Designing a minibinder for an Achromobacter HEAT repeat protein

The target is a HEAT repeat-containing protein from Achromobacter sp. MFA1 R4, possibly just one domain of it.

Target sequence: MANLYTKSEIERLLGSTDRSVVADALLNLCFNSDDPEWILDKCIQAIKDGGDDEIKGLAITCIGHVARMHKRIDRNRVMPILDRELDNPVLSGRAQDALDDIDQFVE

Starting binder: DKEYAKQLNQGIKTIIKMVSYLAKHIPEVDPDKLYKEIKSKKDKLMKVAKKLKSKRLYEKFKRKLEDLHLMASILISGFRASN

Here is the predicted structure of the unmutated complex.
Amino acid sequence: MANLYTKSEIERLLGSTDRSVVADALLNLCFNSDDPEWILDKCIQAIKDGGDDEIKGLAITCIGHVARMHKRIDRNRVMPILDRELDNPVLSGRAQDALDDIDQFVE
Amino acid sequence: DKEYAKQLNQGIKTIIKMVSYLAKHIPEVDPDKLYKEIKSKKDKLMKVAKKLKSKRLYEKFKRKLEDLHLMASILISGFRASN
Repeated sequence: MANLYTKSEIERLLGSTDRSVVADALLNLCFNSDDPEWILDKCIQAIKDGGDDEIKGLAITCIGHVARMHKRIDRNRVMPILDRELDNPVLSGRAQDALDDIDQFVE
Repeated sequence: DKEYAKQLNQGIKTIIKMVSYLAKHIPEVDPDKLYKEIKSKKDKLMKVAKKLKSKRLYEKFKRKLEDLHLMASILISGFRASN
């Protein structure tokens, strides 16, 4: 399966109106891709475009996994996003967790 | 707390690898068996997390462990819905 999804297929699934499909696609790109910049792009897009706190929460958690797995992350792109979500009571715990992961694991 | 946090971070790294393996190989594995293994390791690490004196660290690691467990279930459900 992971090997069955191309980047193009993942991007199509991310545009679905079915939130279960979007969640599955997000987790597949997070765990299966070896392209951390692409993963980060899709996570940021999901946070910016998402009206759904569950999808945004998964994307924030995936940013933390990028930091853990790849040890590198574009702080200039991700820090404003995470700092903004610290003000969201639903997402602030996950945002702080991702910030902690960046501090701990990113070079 | 530093020793427990080290165990938890190492365990989380292992669960991340198990979830990644599930995501990559779900057509080729028994997903229920791997899910049970993920849950078993999560439950063991929850016992370690409960030993943390810092409430902030406990909540952080509890959330990470529960999210990883949920991620495994989302991946299995997505596979079954498409097959």

All structures and binding changes here are computed predictions, and none has been checked by measurement.

The first design is I12V + M71L. The binder's I12, on helix 1, grazes the target's R68, while M71, on helix 3, rests against the target's L27, F31, T61 and H65. Predicted binding is sharply reduced, and no reliable complex emerges. Leucine may fit less well than flexible methionine, but the two mutations cannot be judged separately.

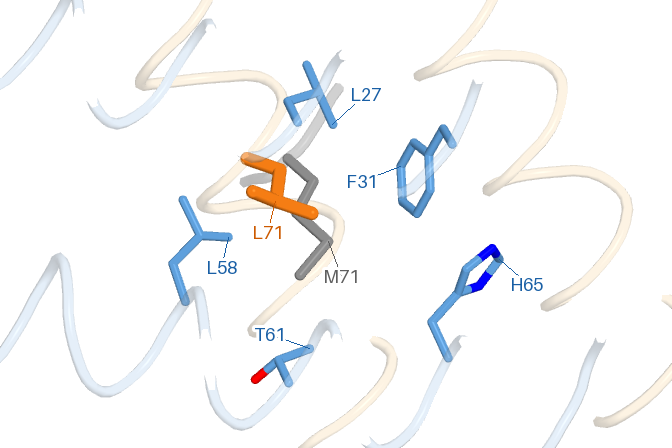
M71L among the target's L27, F31, T61 and H65, with the old side chain in gray, the new one in orange and target residues in blue. Each close-up shows one of several predicted models, with close polar atoms joined by dashes; the text goes by what most predictions agree on, which may be fewer bonds.

Next comes S20N + L68F + G78A. The binder's S20 hydrogen-bonds to the backbone of the target's F31, L68 leans on the target's H65, and G78 just reaches the target's D24. The result is a large predicted loss, with the binder's placement uncertain. All three side chains grow, so crowding is possible.

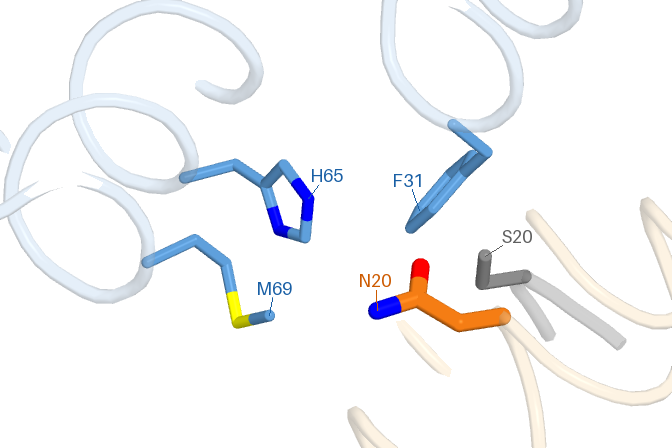
S20N beside the target's F31, H65 and M69.

I74V shortens a helix 3 side chain that sits against the target's A23, L27 and L58. The design scores far below the start and has no dependable pose. Only one carbon is removed, which suggests that this hydrophobic patch needs isoleucine's reach.

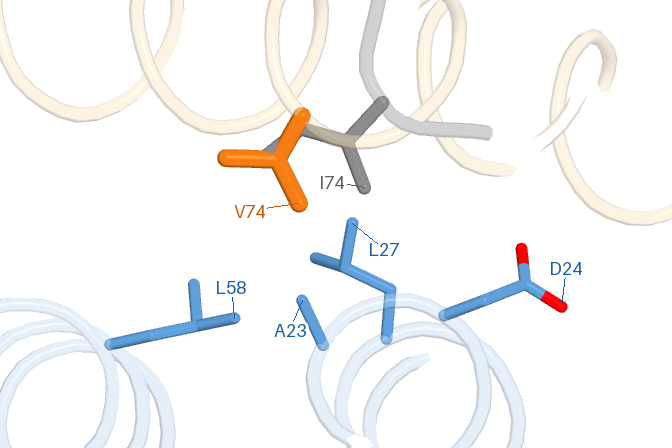
I74V with the target's A23, L27 and L58.

V19K + A23N + K24F alters three helix 1 positions. V19 touches the target's F31, A23 skims the target's N28, F31 and N32, and K24 meets the target's A2 and N32, bonding to the latter through backbone. The modelled interaction gets much weaker, leaving no trustworthy structure. Putting a charge against the F31 ring is one plausible cost.

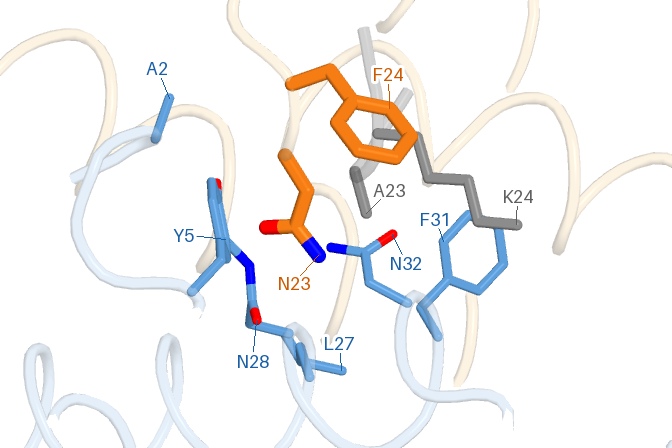
A23N + K24F near the target's A2, F31 and N32.

D67W replaces a helix 3 aspartate that forms a salt bridge with the target's R94. Predicted binding is reduced. The tryptophan lies against the target's L58 and R94, but the charge pair is gone, as are the binder's K60 bridge to the target's D100 and M71's contact with the target's H65. The added packing apparently cannot repay these losses.

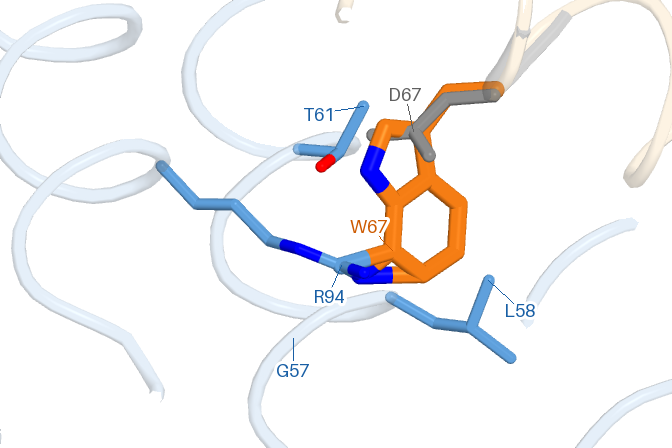
D67W next to the target's L58 and R94.

In R56E + M71H, the binder's R56 starts out paired with the target's D100, and M71 with the patch around the target's L27. A large predicted loss follows, without a credible pose. Glutamate would be expected to repel D100, though the histidine could also contribute.

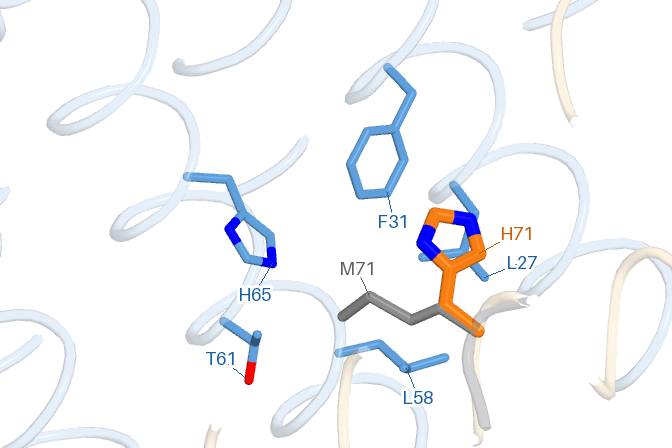
M71H, overlaid on the earlier pose, with the target's L27, F31 and H65.

P27S changes a helix 1 proline that touches the target's L4. The modelled interaction gets stronger, and this becomes the best design so far. The serine only brushes the target's M1, so contacts do not explain the gain. Removing proline may let the local backbone relax.

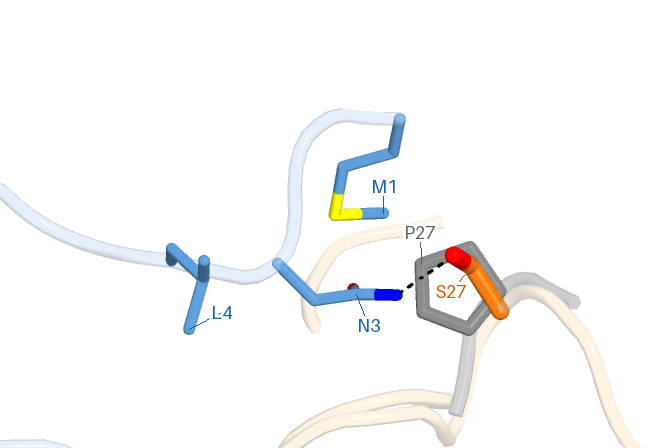
P27S near the target's M1, N3 and L4.

On that background comes I12D + K64W. The binder's I12 now rests on the target's R68, and K64 bridges to the target's D101 while sitting near the similarly charged R68. The design scores far below the best design so far, and its pose is unresolved. Giving up both a nonpolar contact and a salt bridge may outweigh any relief from repulsion.

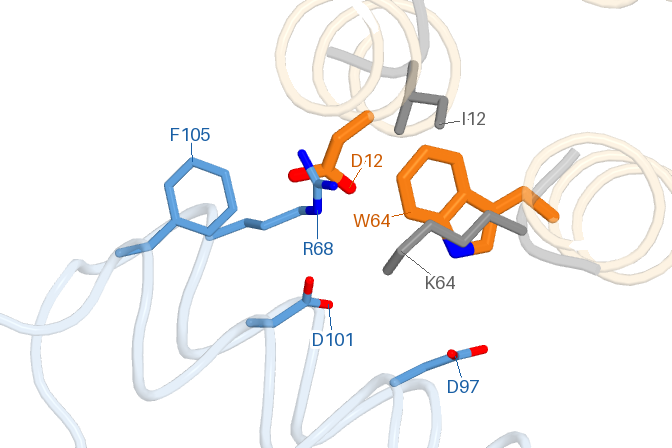
I12D + K64W, overlaid on the earlier pose, with the target's R68 and D101.

A23E + I26M + F79V spans both contact helices. The binder's A23 has a backbone hydrogen bond with the target's N32, I26 has no lasting contact, and F79 touches the target's M1. Predicted binding is greatly reduced, with no convincing complex. Glutamate may be too large for position 23, but it is not tested alone.

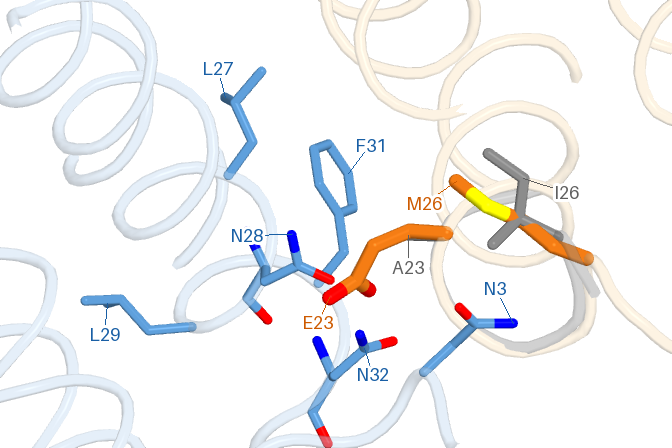
A23E + I26M, overlaid on the earlier pose, with the target's N28, F31 and N32.

The next design is S20A + H69L + S82N. In the best design so far, the binder's S20 only grazes the target's F31 and N32, while H69 and S82 make no consistent contact. This is a predicted gain, and all three mutations are kept. A20 settles against the target's F31, and the binder's L75 picks up the target's N28. Alanine suits a helix and an aromatic neighbor, although L69 and N82, still out of contact, could help indirectly.

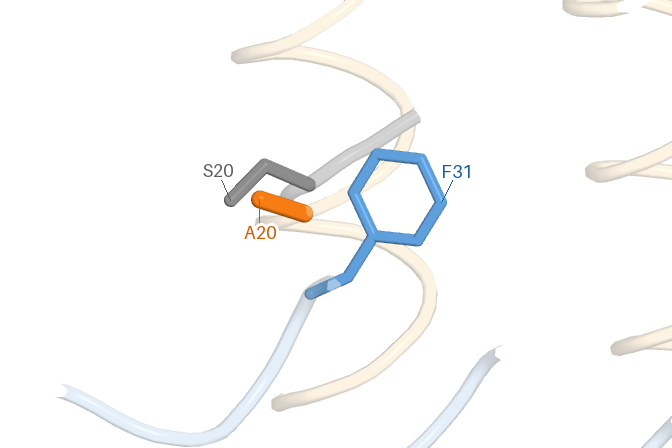
S20A beside the target's F31.

M71E puts an acid where the binder's methionine touches the target's L27, F31, L58, T61 and H65. The modelled interaction gets much weaker. The binder adopts a different pose, in which E71 has no stable contact. In this background, burying a charge in a largely nonpolar site seems too costly.

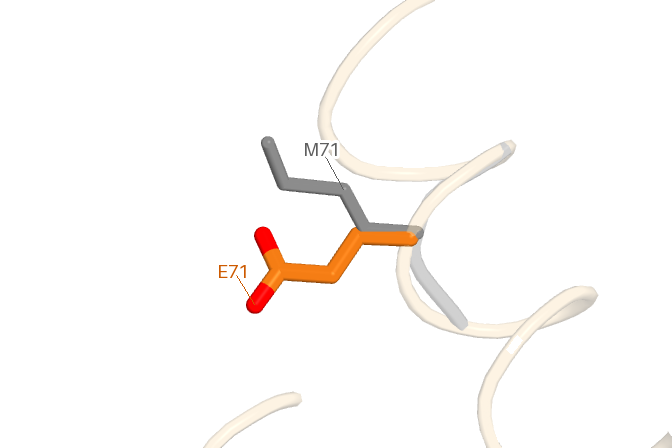
M71E, with the old binder overlaid on the new pose and no target residue near enough to draw.

In K13W + V19I, the binder's K13 begins against the target's M69 and V19 against the target's F31. The design scores below the best design so far. W13 reaches the target's R68 and M69, and I19 holds on to F31. However, the binder's N9, K17 and M71 lose contact with the target's F105, M69 and L58, respectively, so the extra bulk may unsettle the fit.

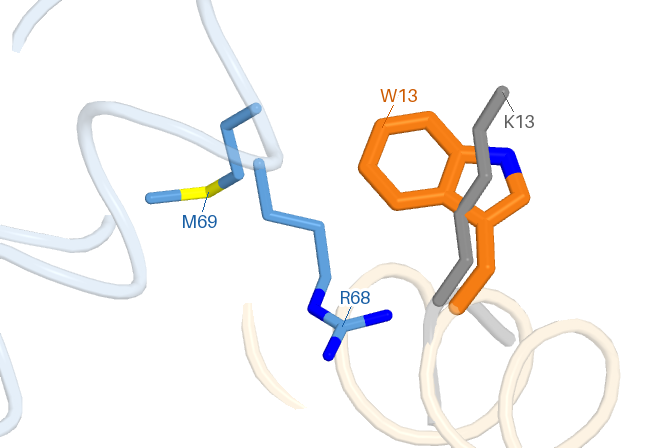
K13W with the target's R68 and M69.

K13N + A23S again changes the lysine on the target's M69, along with the alanine whose backbone bonds to the target's N32. Predicted binding is improved, and both mutations carry forward. N13 keeps the M69 contact and hydrogen-bonds to the target's R68, while S23 hydrogen-bonds to N32. The binder's K64 also gains the target's D97, though K17 leaves M69. Compact polar groups seem to suit these partners, and either mutation could be responsible.

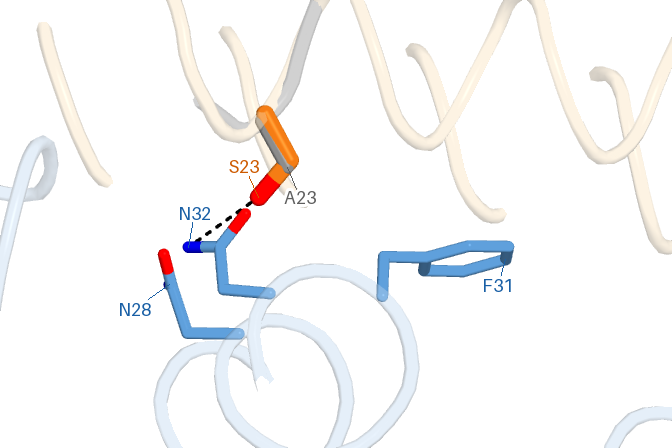
A23S near the target's N28, F31 and N32.

Q10E + G78R changes a binder glutamine with no regular contact and the glycine that skims the target's D24. It brings a large predicted loss. E10 stays out of contact, and R78 lies against the target's S20 and D24. The binder's K24 loses its bond to the target's N32, and R63 and I74 slip off the target's R94 and A23, respectively. The arginine may shift the binder, but Q10E could also matter.

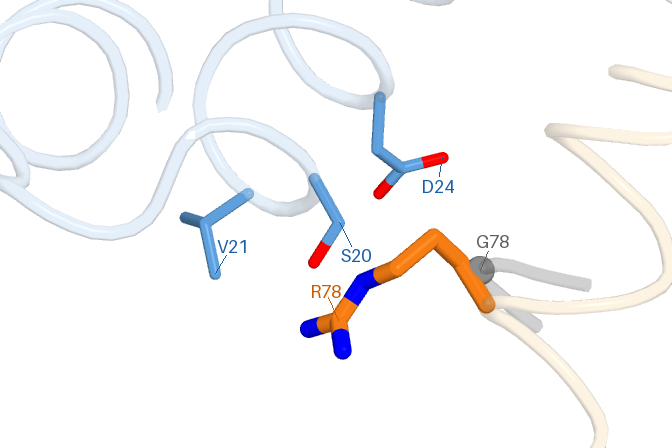
G78R with the target's S20, V21 and D24.

M71E + G78R combines two mutations seen earlier, replacing the methionine in the target's L27 patch and the glycine near the target's D24. The design scores above the best design so far and takes its place. E71 touches the target's L27 and L58 and hydrogen-bonds to H65, while R78 again meets the target's S20 and D24. The binder's L68 regains the target's H65, although K64, I74 and L75 each lose a contact.

Perhaps R78, beside an acidic residue, steadies a pose in which glutamate finds a polar partner. That remains an inference, since the earlier M71E design also lacked N13 and S23, and the earlier G78R design carried Q10E.

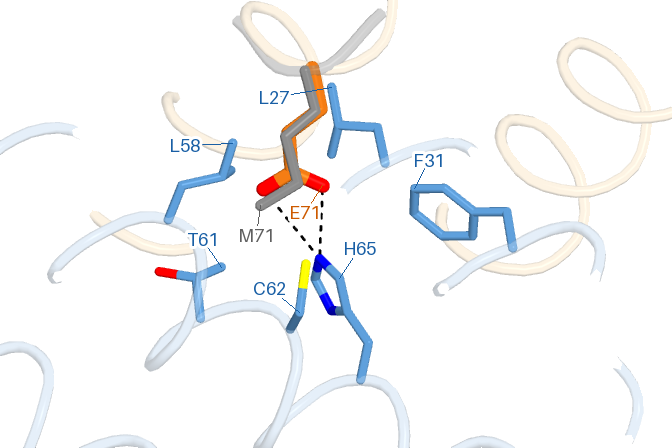
M71E among the target's L27, L58 and H65.

Q7E + S23A + R78G changes the binder's Q7, which has no persistent contact, S23, which bonds to the target's N32, and R78, which lies on the target's S20 and D24. Predicted binding is heavily reduced, and the pose becomes unreliable. This fits the idea that E71 needs support from R78 or S23, without showing which.

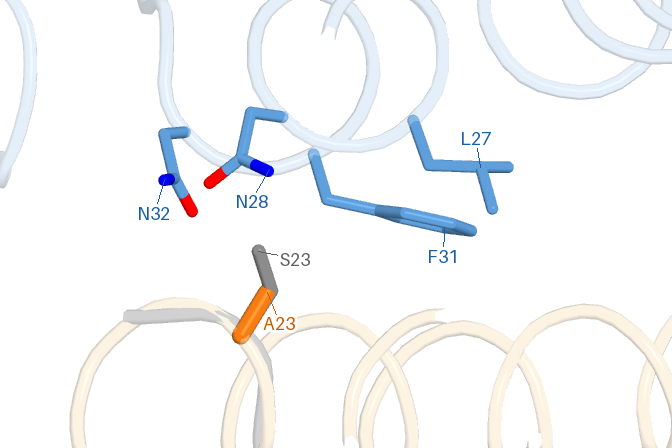
S23A, overlaid on the earlier pose, with the target's N28, F31 and N32.

In K24V + L75Y, the binder's K24 starts with packing and a backbone bond to the target's N32, and L75 rests on the target's L27. The modelled interaction gets far weaker, with no settled placement. Valine is a poor helix former and tyrosine may crowd L27, so either could be at fault.

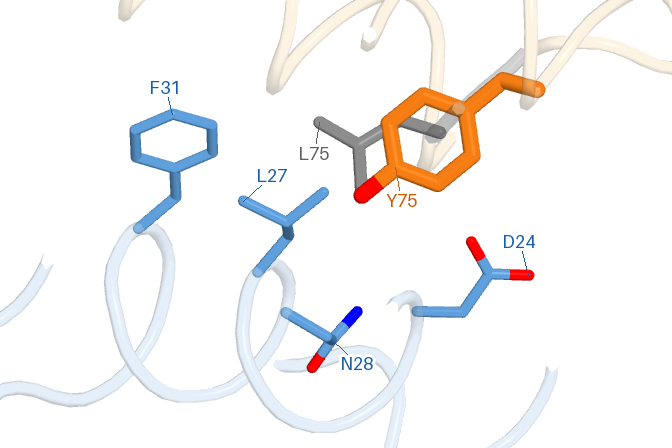
L75Y near the target's D24, L27, N28 and F31.

R63E + E71L changes two helix 3 residues. R63 touches the target's G93 and R94 and bridges to D97, while E71 bonds to the target's H65. The outcome is a large predicted loss. E63 has no sustained contact, and L71 touches only the target's F31. Some contacts return elsewhere, but the binder's I16 and L68 leave the target's R68 and H65, respectively. Charge reversal beside D97 and loss of the H65 bond are both likely costs.

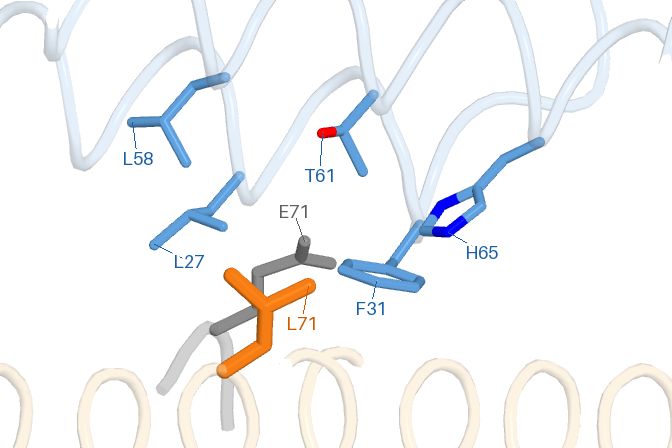
E71L among the target's L27, F31 and H65.

The best design overall carries K13N + S20A + A23S + P27S + H69L + M71E + G78R + S82N. It scores far above the start, and its interface is predicted with confidence.

Final binder: DKEYAKQLNQGINTIIKMVAYLSKHISEVDPDKLYKEIKSKKDKLMKVAKKLKSKRLYEKFKRKLEDLLLEASILISRFRANN

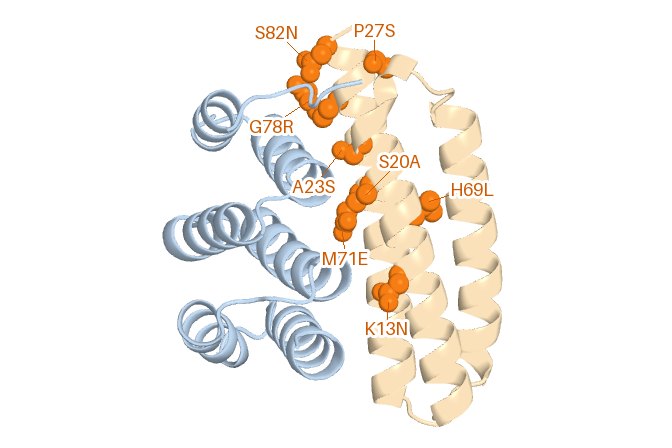
The final complex, with the target in pale blue, the binder in pale orange and side chains that differ from the start as orange spheres.

On helix 1, the predictions favor nonpolar side chains at binder positions 12 and 16 against the target's H65, R68 and M69, and small ones at 19 and 20 against its F31. Compact polar residues at 9 and 13 bond to the target's R68, and serine at 23 to its N32. Serine is preferred over proline at 27.

On helix 3, they favor keeping the binder's R56, K60, R63 and K64 opposite the target's acidic D97, D100 and D101, with the binder's D67 facing the target's R94. The binder's I74 and L75 cover the target's L27, and its L68 rests on the target's H65. Position 71 takes methionine, or glutamate when accompanied by R78, a pairing tested only with N13 and S23 present.

The predictions argue against shortening the binder's I74, trading its D67 salt bridge for bulk, or adding E71 unsupported. Charge reversals opposite the target's acids and large aromatics at the interface also look unfavorable, though most were tried only alongside other mutations.